The target was a response regulator from Gilvimarinus.

Target sequence: MMSKETILLVEDNADDAELALLSLKHISGDYHIQLVTDGEQALEYLYAQGRYASRPIEQKPALVLLDINLPHGNGLSVLQRMRASAEHHQTPVLILTTSDELTDLVQTRQLGANSYLQKTVDFRHFTSRLHQELNHWLARAS

Starting minibinder sequence: LREFVREIRRRARETTSPLEAKLYLDFADWAEEFADEQERRGIPVSDEELDWYKRLFDANLRFVRRQ

Here is the predicted structure of the unmutated complex.
């Protein structure tokens, strides 16, 4: 039986994290979802260090949902670090943002993000986009 | 689930917030579509599914209220 793929959710706002977790419930397939609340925890989980040093290899993230508005402004640093490393230089990263500003979207693309998901009041659109992006990027990772 | 949909539509009529009213009506329509589909298929809506709809609604309402 195939192990569930792991999605790393990086989100410091508890309400936004709950919304994402609930939206993921309706996505086809079973996923193990790991929540971390800042960039330091994200890096520890990605590289099995610190509080996550015992993370099993089968729980290595196949995809990252990354809110760039993290404490200490380090969300983009997580992406930059991943793209500089051999281990995660191709791991899919989907940016979570409330922004629809073109410059923000261009910046995340230039840093190597695969796509973005706008956090919006249109919950049907958000859930549909989340489903589409996960199916697309997780199918490629297998 | 239909009782929940009726309550949401009642809230839509009572609110003065356009964003909340839109959420209430859009969510009610979406949940009713699911209820209609399950009735057509003869599949009852489970307590777990109902709880999920209620939690998802509450999470979306909290997001809307921050806007």
């Amino acid at each position: 039986m195939m192990s569930k793929e792991t999605i790393l959710l990086v989100e410091d706002n508890a309400d936004d994290a709950e919304l994402a977790l609930l939206s993921l419930k309706h996505i086809s397939g079973d996923y193990h979802i790991q929540l971390v609340t800042d960039g330091e925890q994200a890096l520890e989980y990605l590289y099995a260090q610190g509080r996550y040093a015992s993370r099993p290899i089968e729980q290595k993230p196949a995809l990252v949902l990354l809110d760039i508005n993290l404490p200490h402004g380090n969300g983009l640093s997580v992406l930059q670090r991943m793209r500089a490393s051999a281990e995660h230089h191709q791991t899919p990263v989907l940016i979570l943002t409330t922004s629809d500003e073109l410059t923000d979207l261009v910046q995340t693309r230039q840093l190597g993000a695969n796509s973005y998901l706008q956090k919006t009041v249109d919950f049907r659109h958000f859930t549909s986009r989340l489903h589409q992006e996960l199916n697309h990027w997780l199918a490629r990772a297998s | 689930l239909r009782e929940f949909v009726r309550e949401i539509r009642r809230r839509a009529r009572e609110t003065t917030s356009p964003l909340e009213a839109k959420l209430y009506l859009d969510f009610a329509d979406w949940a009713e579509e699911f209820a209609d589909e399950q009735e057509r298929r003869g599949i009852p809506v489970s307590d777990e599914e109902l709880d999920w709809y209620k939690r998802l609604f509450d999470a979306n309402l909290r997001f809307v209220r921050r806007q």

Every structure and outcome described here came from computation, not from an assay.

## Variant 1: D26H and W30Y

Adding D26H and W30Y to the binder made predicted binding far weaker. In the starting design, binder W30 lay against target F123 and R124, while binder D26 only grazed F123. The variant could not be placed reliably, so neither mutation could be singled out, and the starting design remained the incumbent.

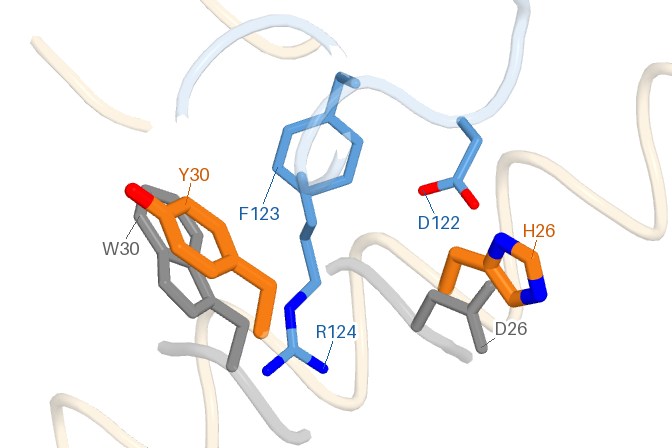
W30Y and D26H near target D122, F123 and R124, with old side chains gray, new ones orange and target residues blue. In every panel, a dashed line is a polar contact in that particular model; the description keeps to bonds found in a majority of the models.

## Variant 2: E33I and F63H

With E33I and F63H, predicted affinity fell sharply, and both were discarded. Binder E33 had formed a salt bridge with target R124, and binder F63 had nestled among target L19, K119, T120 and V121. No dependable complex emerged, but isoleucine cannot pair with a charge and histidine is more polar than phenylalanine, so either mutation could have hurt.

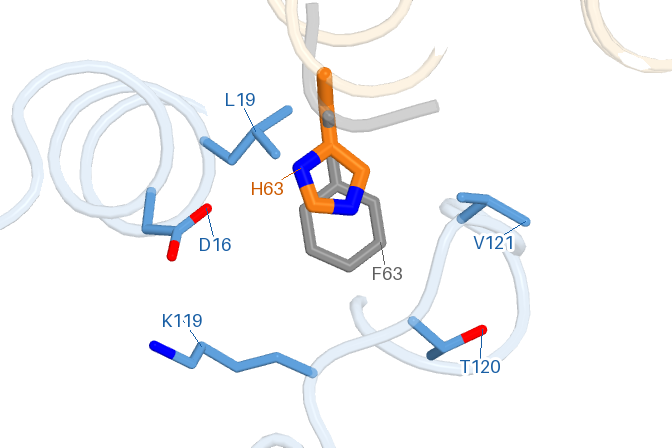
F63H among target D16, L19, K119, T120 and V121.

## Variant 3: D26S and R55L

Once D26S and R55L were introduced, the modelled interaction weakened, and the incumbent stood. Binder D26 had contributed little contact, whereas R55 had paired with target E18 and rested on target L22. Leucine offers a nonpolar surface but no charge, making the lost salt bridge a possible cause, although the variant's placement was uncertain.

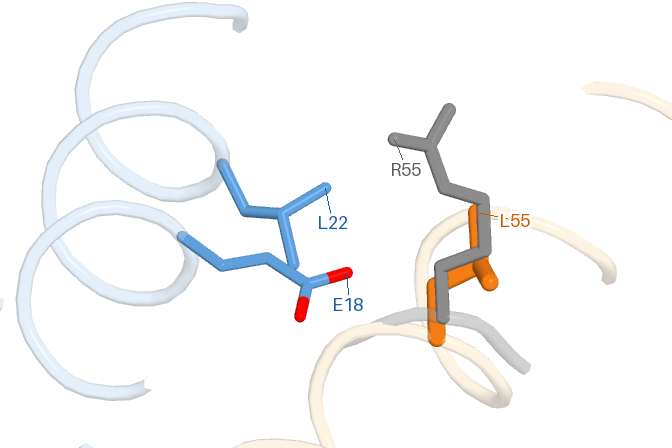
R55L beside target E18 and L22.

## Variant 4: F27K and R55L

In the case of F27K and R55L, predicted binding suffered severely. The pair gave no trustworthy structure and was dropped. Besides removing the same arginine, it replaced binder F27, which had packed against target F123, with a charged side chain. The steeper decline than in variant 3 suggested that lysine suited this aromatic patch poorly.

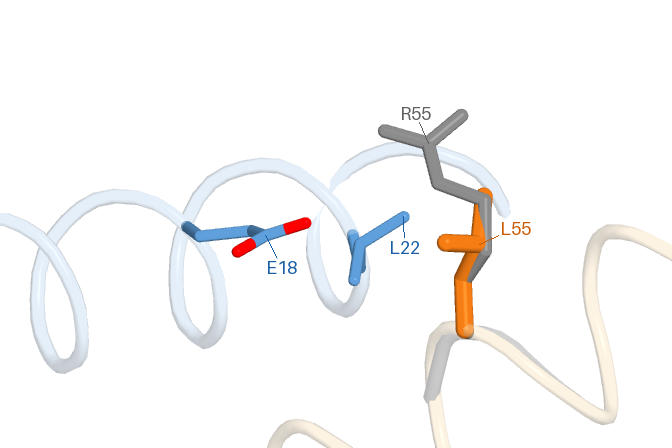
R55L near target E18 and L22, with the variant overlaid on the incumbent's pose.

## Variant 5: E33W and W52Q

With E33W and W52Q installed, the binder was predicted to be far inferior, and neither was kept. E33W removed the charge that paired with target R124. Binder W52 had hydrogen-bonded to the backbone of target L22 and covered target K25 and H26. Without a reliable model of the variant, the two effects could not be separated.

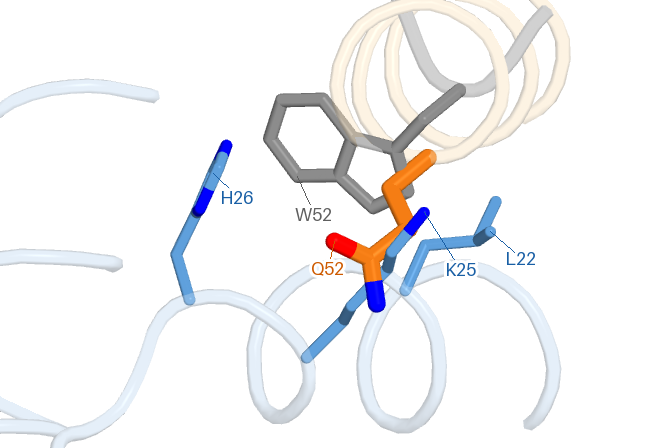
W52Q near target L22, K25 and H26, with the variant overlaid on the incumbent's pose.

## Variant 6: W30Q and V64Y

For W30Q and V64Y, the prediction was binding much weaker than the incumbent's. Glutamine took away the binder ring that lay on target F123 and R124, and tyrosine may have been too bulky where binder V64 had met target V121. The binding geometry was unresolved, and the pair was rejected.

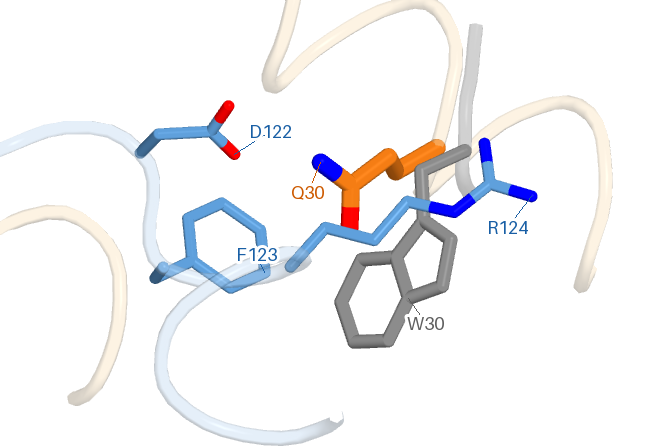
W30Q beside target D122, F123 and R124.

## Variant 7: E48D and F63H

Adding E48D and F63H was predicted to weaken binding greatly, so the incumbent stayed. Binder E48 had only brushed target K25, and aspartate preserved its charge. Although no clear pose emerged, a second failure involving F63H suggested that the site around target L19 and V121 preferred a hydrophobic ring.

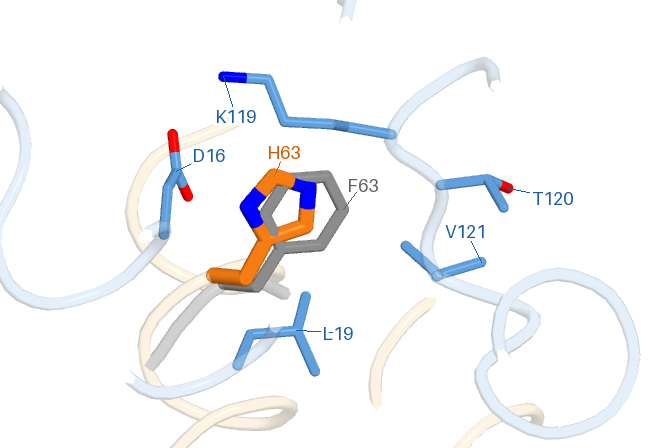
F63H with target D16, L19, K119, T120 and V121.

## Variant 8: L56F and R62K

With L56F and R62K, predicted affinity rose, and this variant became the incumbent. Binder L56 had scarcely reached target L19, L22 and S23, but the larger F56 packed against target L19, S23 and F123. Binder K62 kept the arginine's salt bridge to target D15 while losing the one to E18. Better filling of a largely hydrophobic space was the likelier source of the gain, though neither mutation was tested alone.

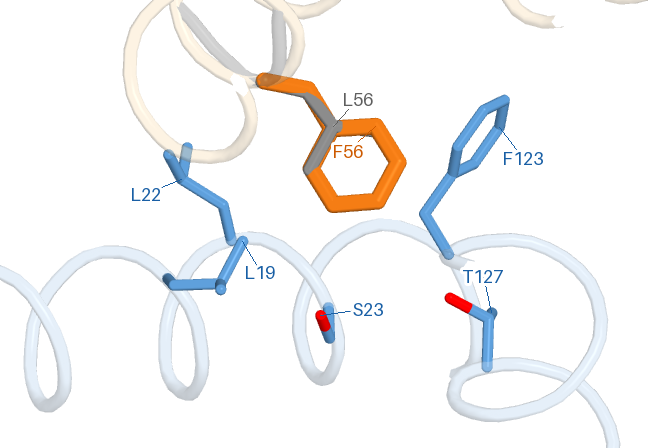
L56F among target L19, L22, S23, F123 and T127.

## Variant 9: W52Q and R66Y

Once W52Q and R66Y were introduced, the computed interaction weakened drastically, and both were set aside. Binder Q52 still touched target L22 but lacked the tryptophan's backbone hydrogen bond and its packing on target K25 and H26. Binder Y66 found no steady partner where arginine had bridged target D15 and D16.

The binder also shifted. Its D29 gained a salt bridge to target R124, and its W30 reached target L22 and T127. These contacts apparently could not compensate, especially as binder E48, R55 and A59 lost their hold on target K25, L22 and L19, respectively.

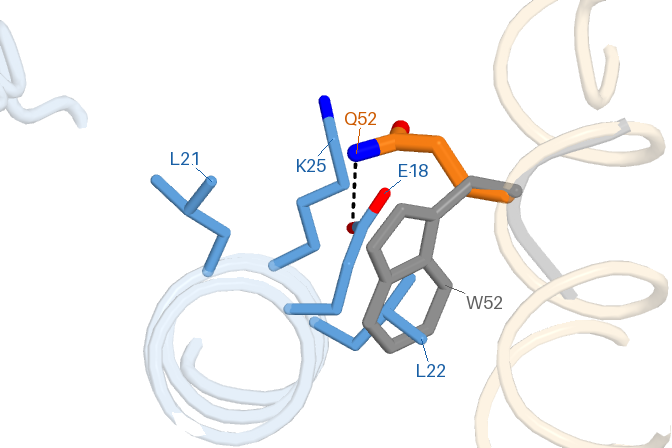
W52Q near target E18, L21, L22 and K25, with the old binder overlaid on the new pose.

## Variant 10: W30Y and W52E

As for W30Y and W52E, predicted binding improved, and both were carried forward. Binder Y30 preserved the packing on target F123 and R124 and added packing and a hydrogen bond to target H26. Binder E52 gave up target L22 but stayed against K25 and H26. Binder Y53 and F56 also closed on target H26, so enclosing this histidine may have driven the gain.

In exchange, salt bridges from binder E48 to target K25 and binder R66 to target D15 disappeared, and binder D26 approached the like-charged target D122. W30Y had also appeared in variant 1, a reminder that a failed pair does not condemn both members.

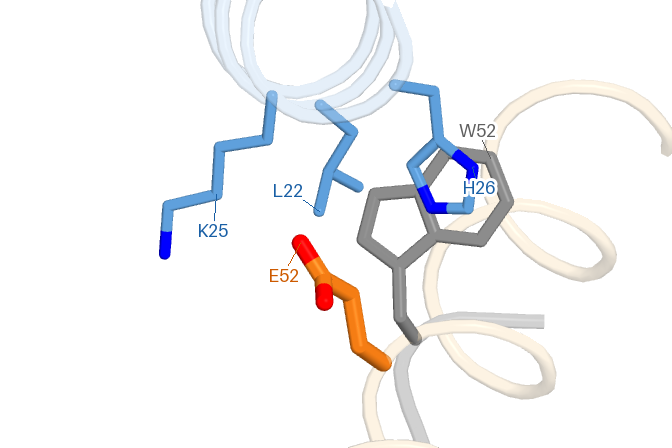
W52E beside target L22, K25 and H26.

## Variant 11: F63W and R66E

With F63W and R66E installed, the design was expected to be a much poorer binder and was abandoned. Binder R66 had hydrogen-bonded to target N13 and paired with target D16, which would probably repel glutamate. Tryptophan may also have crowded binder F63's site between target L19 and V121, though there was no reliable pose to check.

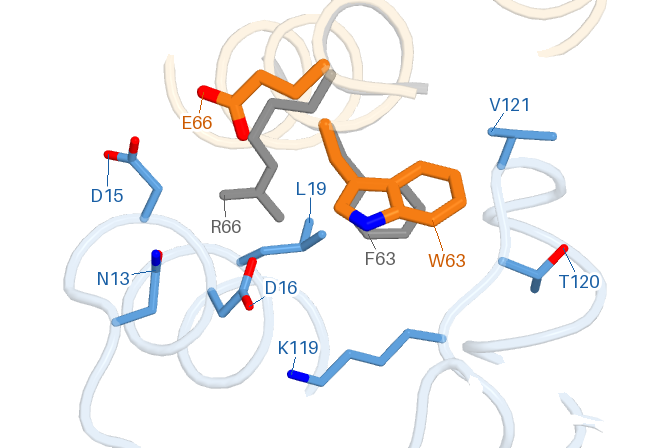
F63W and R66E near target N13, D15, D16, L19 and K119 to V121, overlaid on the incumbent's pose.

## Variant 12: L23F and F27I

For L23F and F27I, computed binding fell far below the incumbent's, and neither was retained. Binder L23 and F27 had both pressed against target F123. The replacements were also hydrophobic, yet the binder found no convincing placement, suggesting that side-chain shape mattered here too.

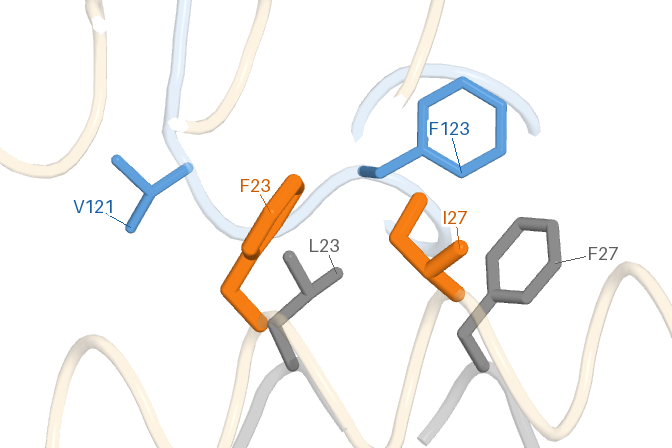
F27I and L23F beside target V121 and F123.

## Variant 13: Y30F and E33R

Adding Y30F and E33R made predicted binding much weaker, leaving the incumbent in place. Phenylalanine lacks the hydroxyl with which binder Y30 presumably bonded to target H26, and E33R put a positive charge where the binder had paired with target R124. Either could explain the decline, but the complex was too uncertain to tell.

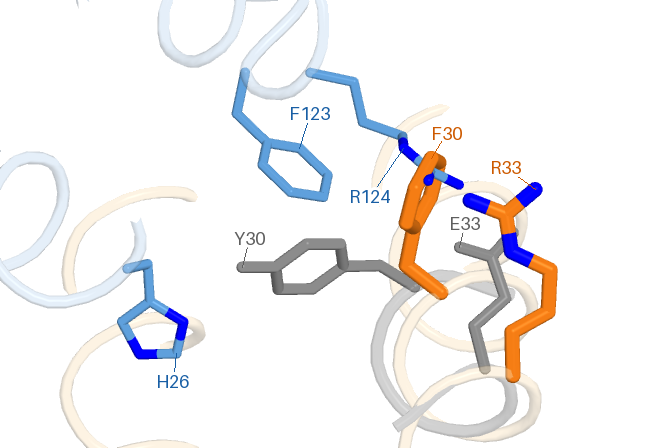
Y30F and E33R near target H26, F123 and R124, overlaid on the incumbent's pose.

## Variant 14: Y30A and Q67G

With Y30A and Q67G, computed affinity dropped steeply, and the pair was discarded. Alanine was probably too small to span target H26, F123 and R124 as binder Y30 had, while glycine removed the binder's last side chain, which had touched target V121. The new contacts could not be established.

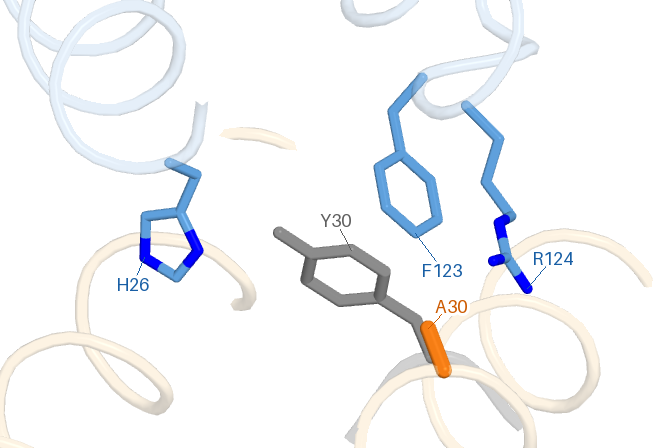
Y30A near target H26, F123 and R124, overlaid on the incumbent's pose.

## Variant 15: F27Y and A59I

Once F27Y and A59I were introduced, the predicted interaction weakened, and the incumbent held. Binder Y27 still lay on target F123. Binder I59 reached target D15, E18, L19 and L22, where alanine had met only L19, and binder K62 gained packing on target D15. However, binder F56 lost contact with target L19. Isoleucine may have displaced a useful neighbor, or the added hydroxyl may have been unwelcome.

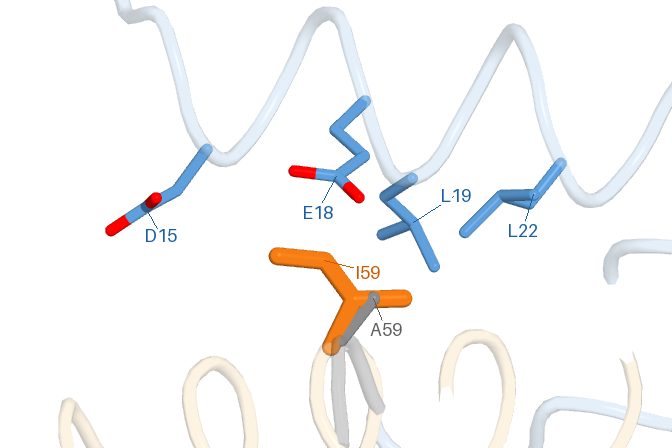
A59I among target D15, E18, L19 and L22.

## Variant 16: D26E and E52D

In the case of D26E and E52D, predicted binding was essentially unaffected, and neither was adopted. Binder E26 remained near the like-charged target D122. Binder D52 traded contact with target H26 for a salt bridge to target K25, and binder R55 no longer sat near that lysine, but binder Y30 lost its packing on target H26. Gains and losses seemed to cancel.

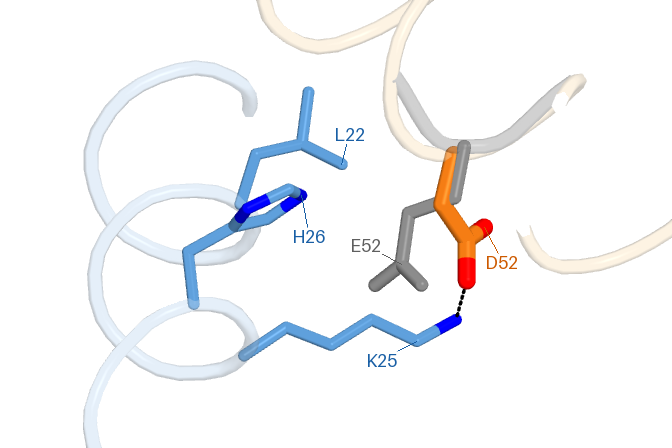
E52D beside target L22, K25 and H26.

## Variant 17: D26R and R66K

With D26R and R66K installed, the binder was predicted to be greatly inferior and was rejected. D26R might have relieved repulsion from target D122, and R66K preserved the charge facing target D16, so the earlier contacts did not readily explain this. Lysine may have missed the arginine's hydrogen bond to target N13, but no dependable structure was available.

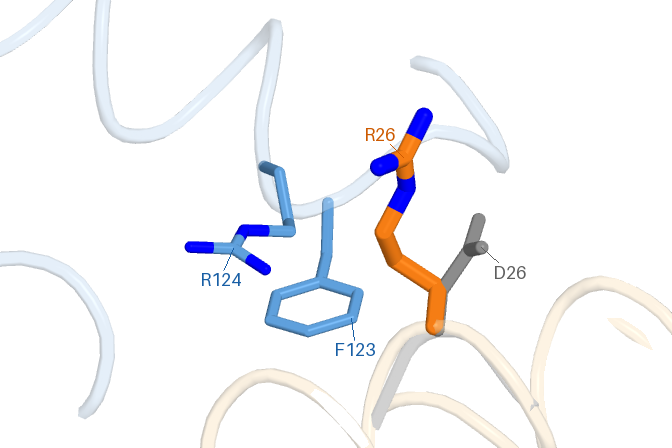
D26R near target F123 and R124, overlaid on the incumbent's pose.

## Variant 18: L1M and L25R

For L1M and L25R, the prediction was improved binding, and this variant replaced the incumbent. Neither binder position, one at the N-terminus and the other in the second helix, touched the target steadily before or after mutation. The contacts did not explain the gain.

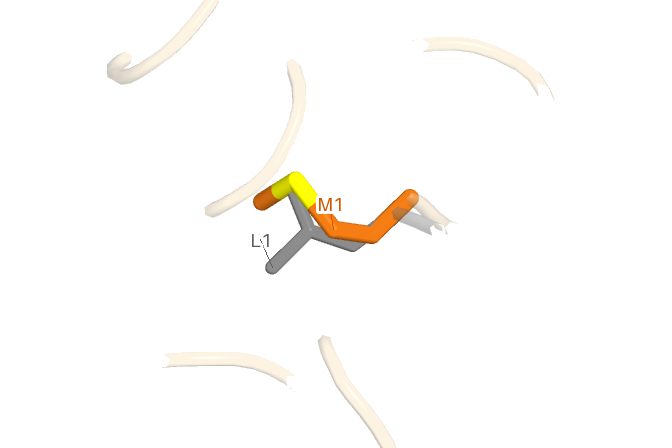
L1M, with no target residue close enough to be drawn.

## Variant 19: L23R and V64F

Adding L23R and V64F made modelled binding far weaker, and both were dropped. Binder L23 had rested on target F123, and binder V64 on target V121. The variant's pose was uncertain, but charge at the first site or extra bulk at the second could have disrupted this nonpolar packing.

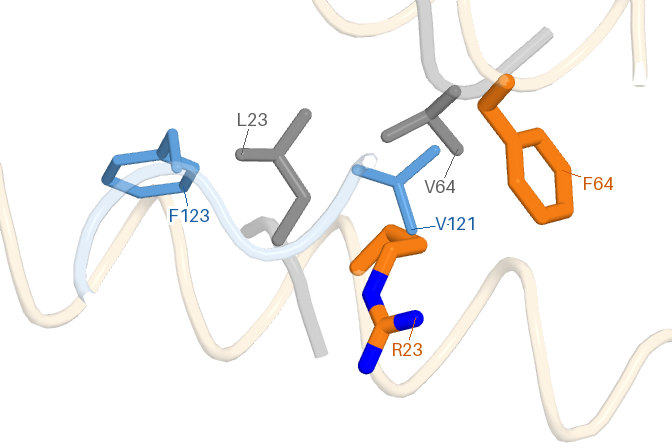
L23R and V64F beside target V121 and F123.

## What the predictions favor

The best design was variant 18, which carried L1M, L25R, W30Y, W52E, L56F and R62K and was predicted to bind far better than the starting design.

Final sequence: MREFVREIRRRARETTSPLEAKLYRDFADYAEEFADEQERRGIPVSDEELDEYKRFFDANLKFVRRQ

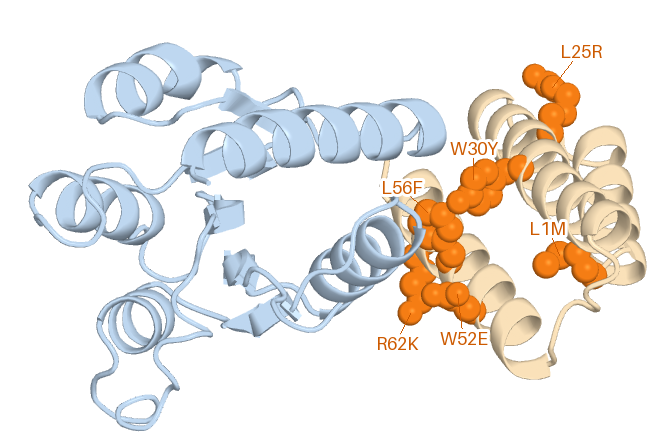
The final complex, with the target pale blue, the binder pale orange and side chains that differ from the start as orange spheres.

Because mutations came in pairs, preferences at single positions remain inferences. The predictions favor a hydrophobic center, with binder L23, F27 and F56 around target F123, binder F56, A59 and F63 against target L19, and binder F63 and V64 on target V121. They also favor an aromatic residue at binder position 30, where tyrosine, introduced alongside E52, hydrogen-bonded to target H26 as binder Y53 and F56 packed around it.

At the rim, they favor complementary charges: binder E33 with target R124, binder K62 with target D15, and binder R66 with target D16. Binder R55 is worth keeping against target L22, and either acidic residue appeared acceptable at binder position 52.

In the binder, the predictions argue against positive charge or reshaped side chains at 23 and 27, alanine or glutamine at 30, and glutamine at 52. They likewise disfavor extra bulk at 59 and 64, histidine or tryptophan at 63, and giving up the glutamate at 33 or the arginine at 66.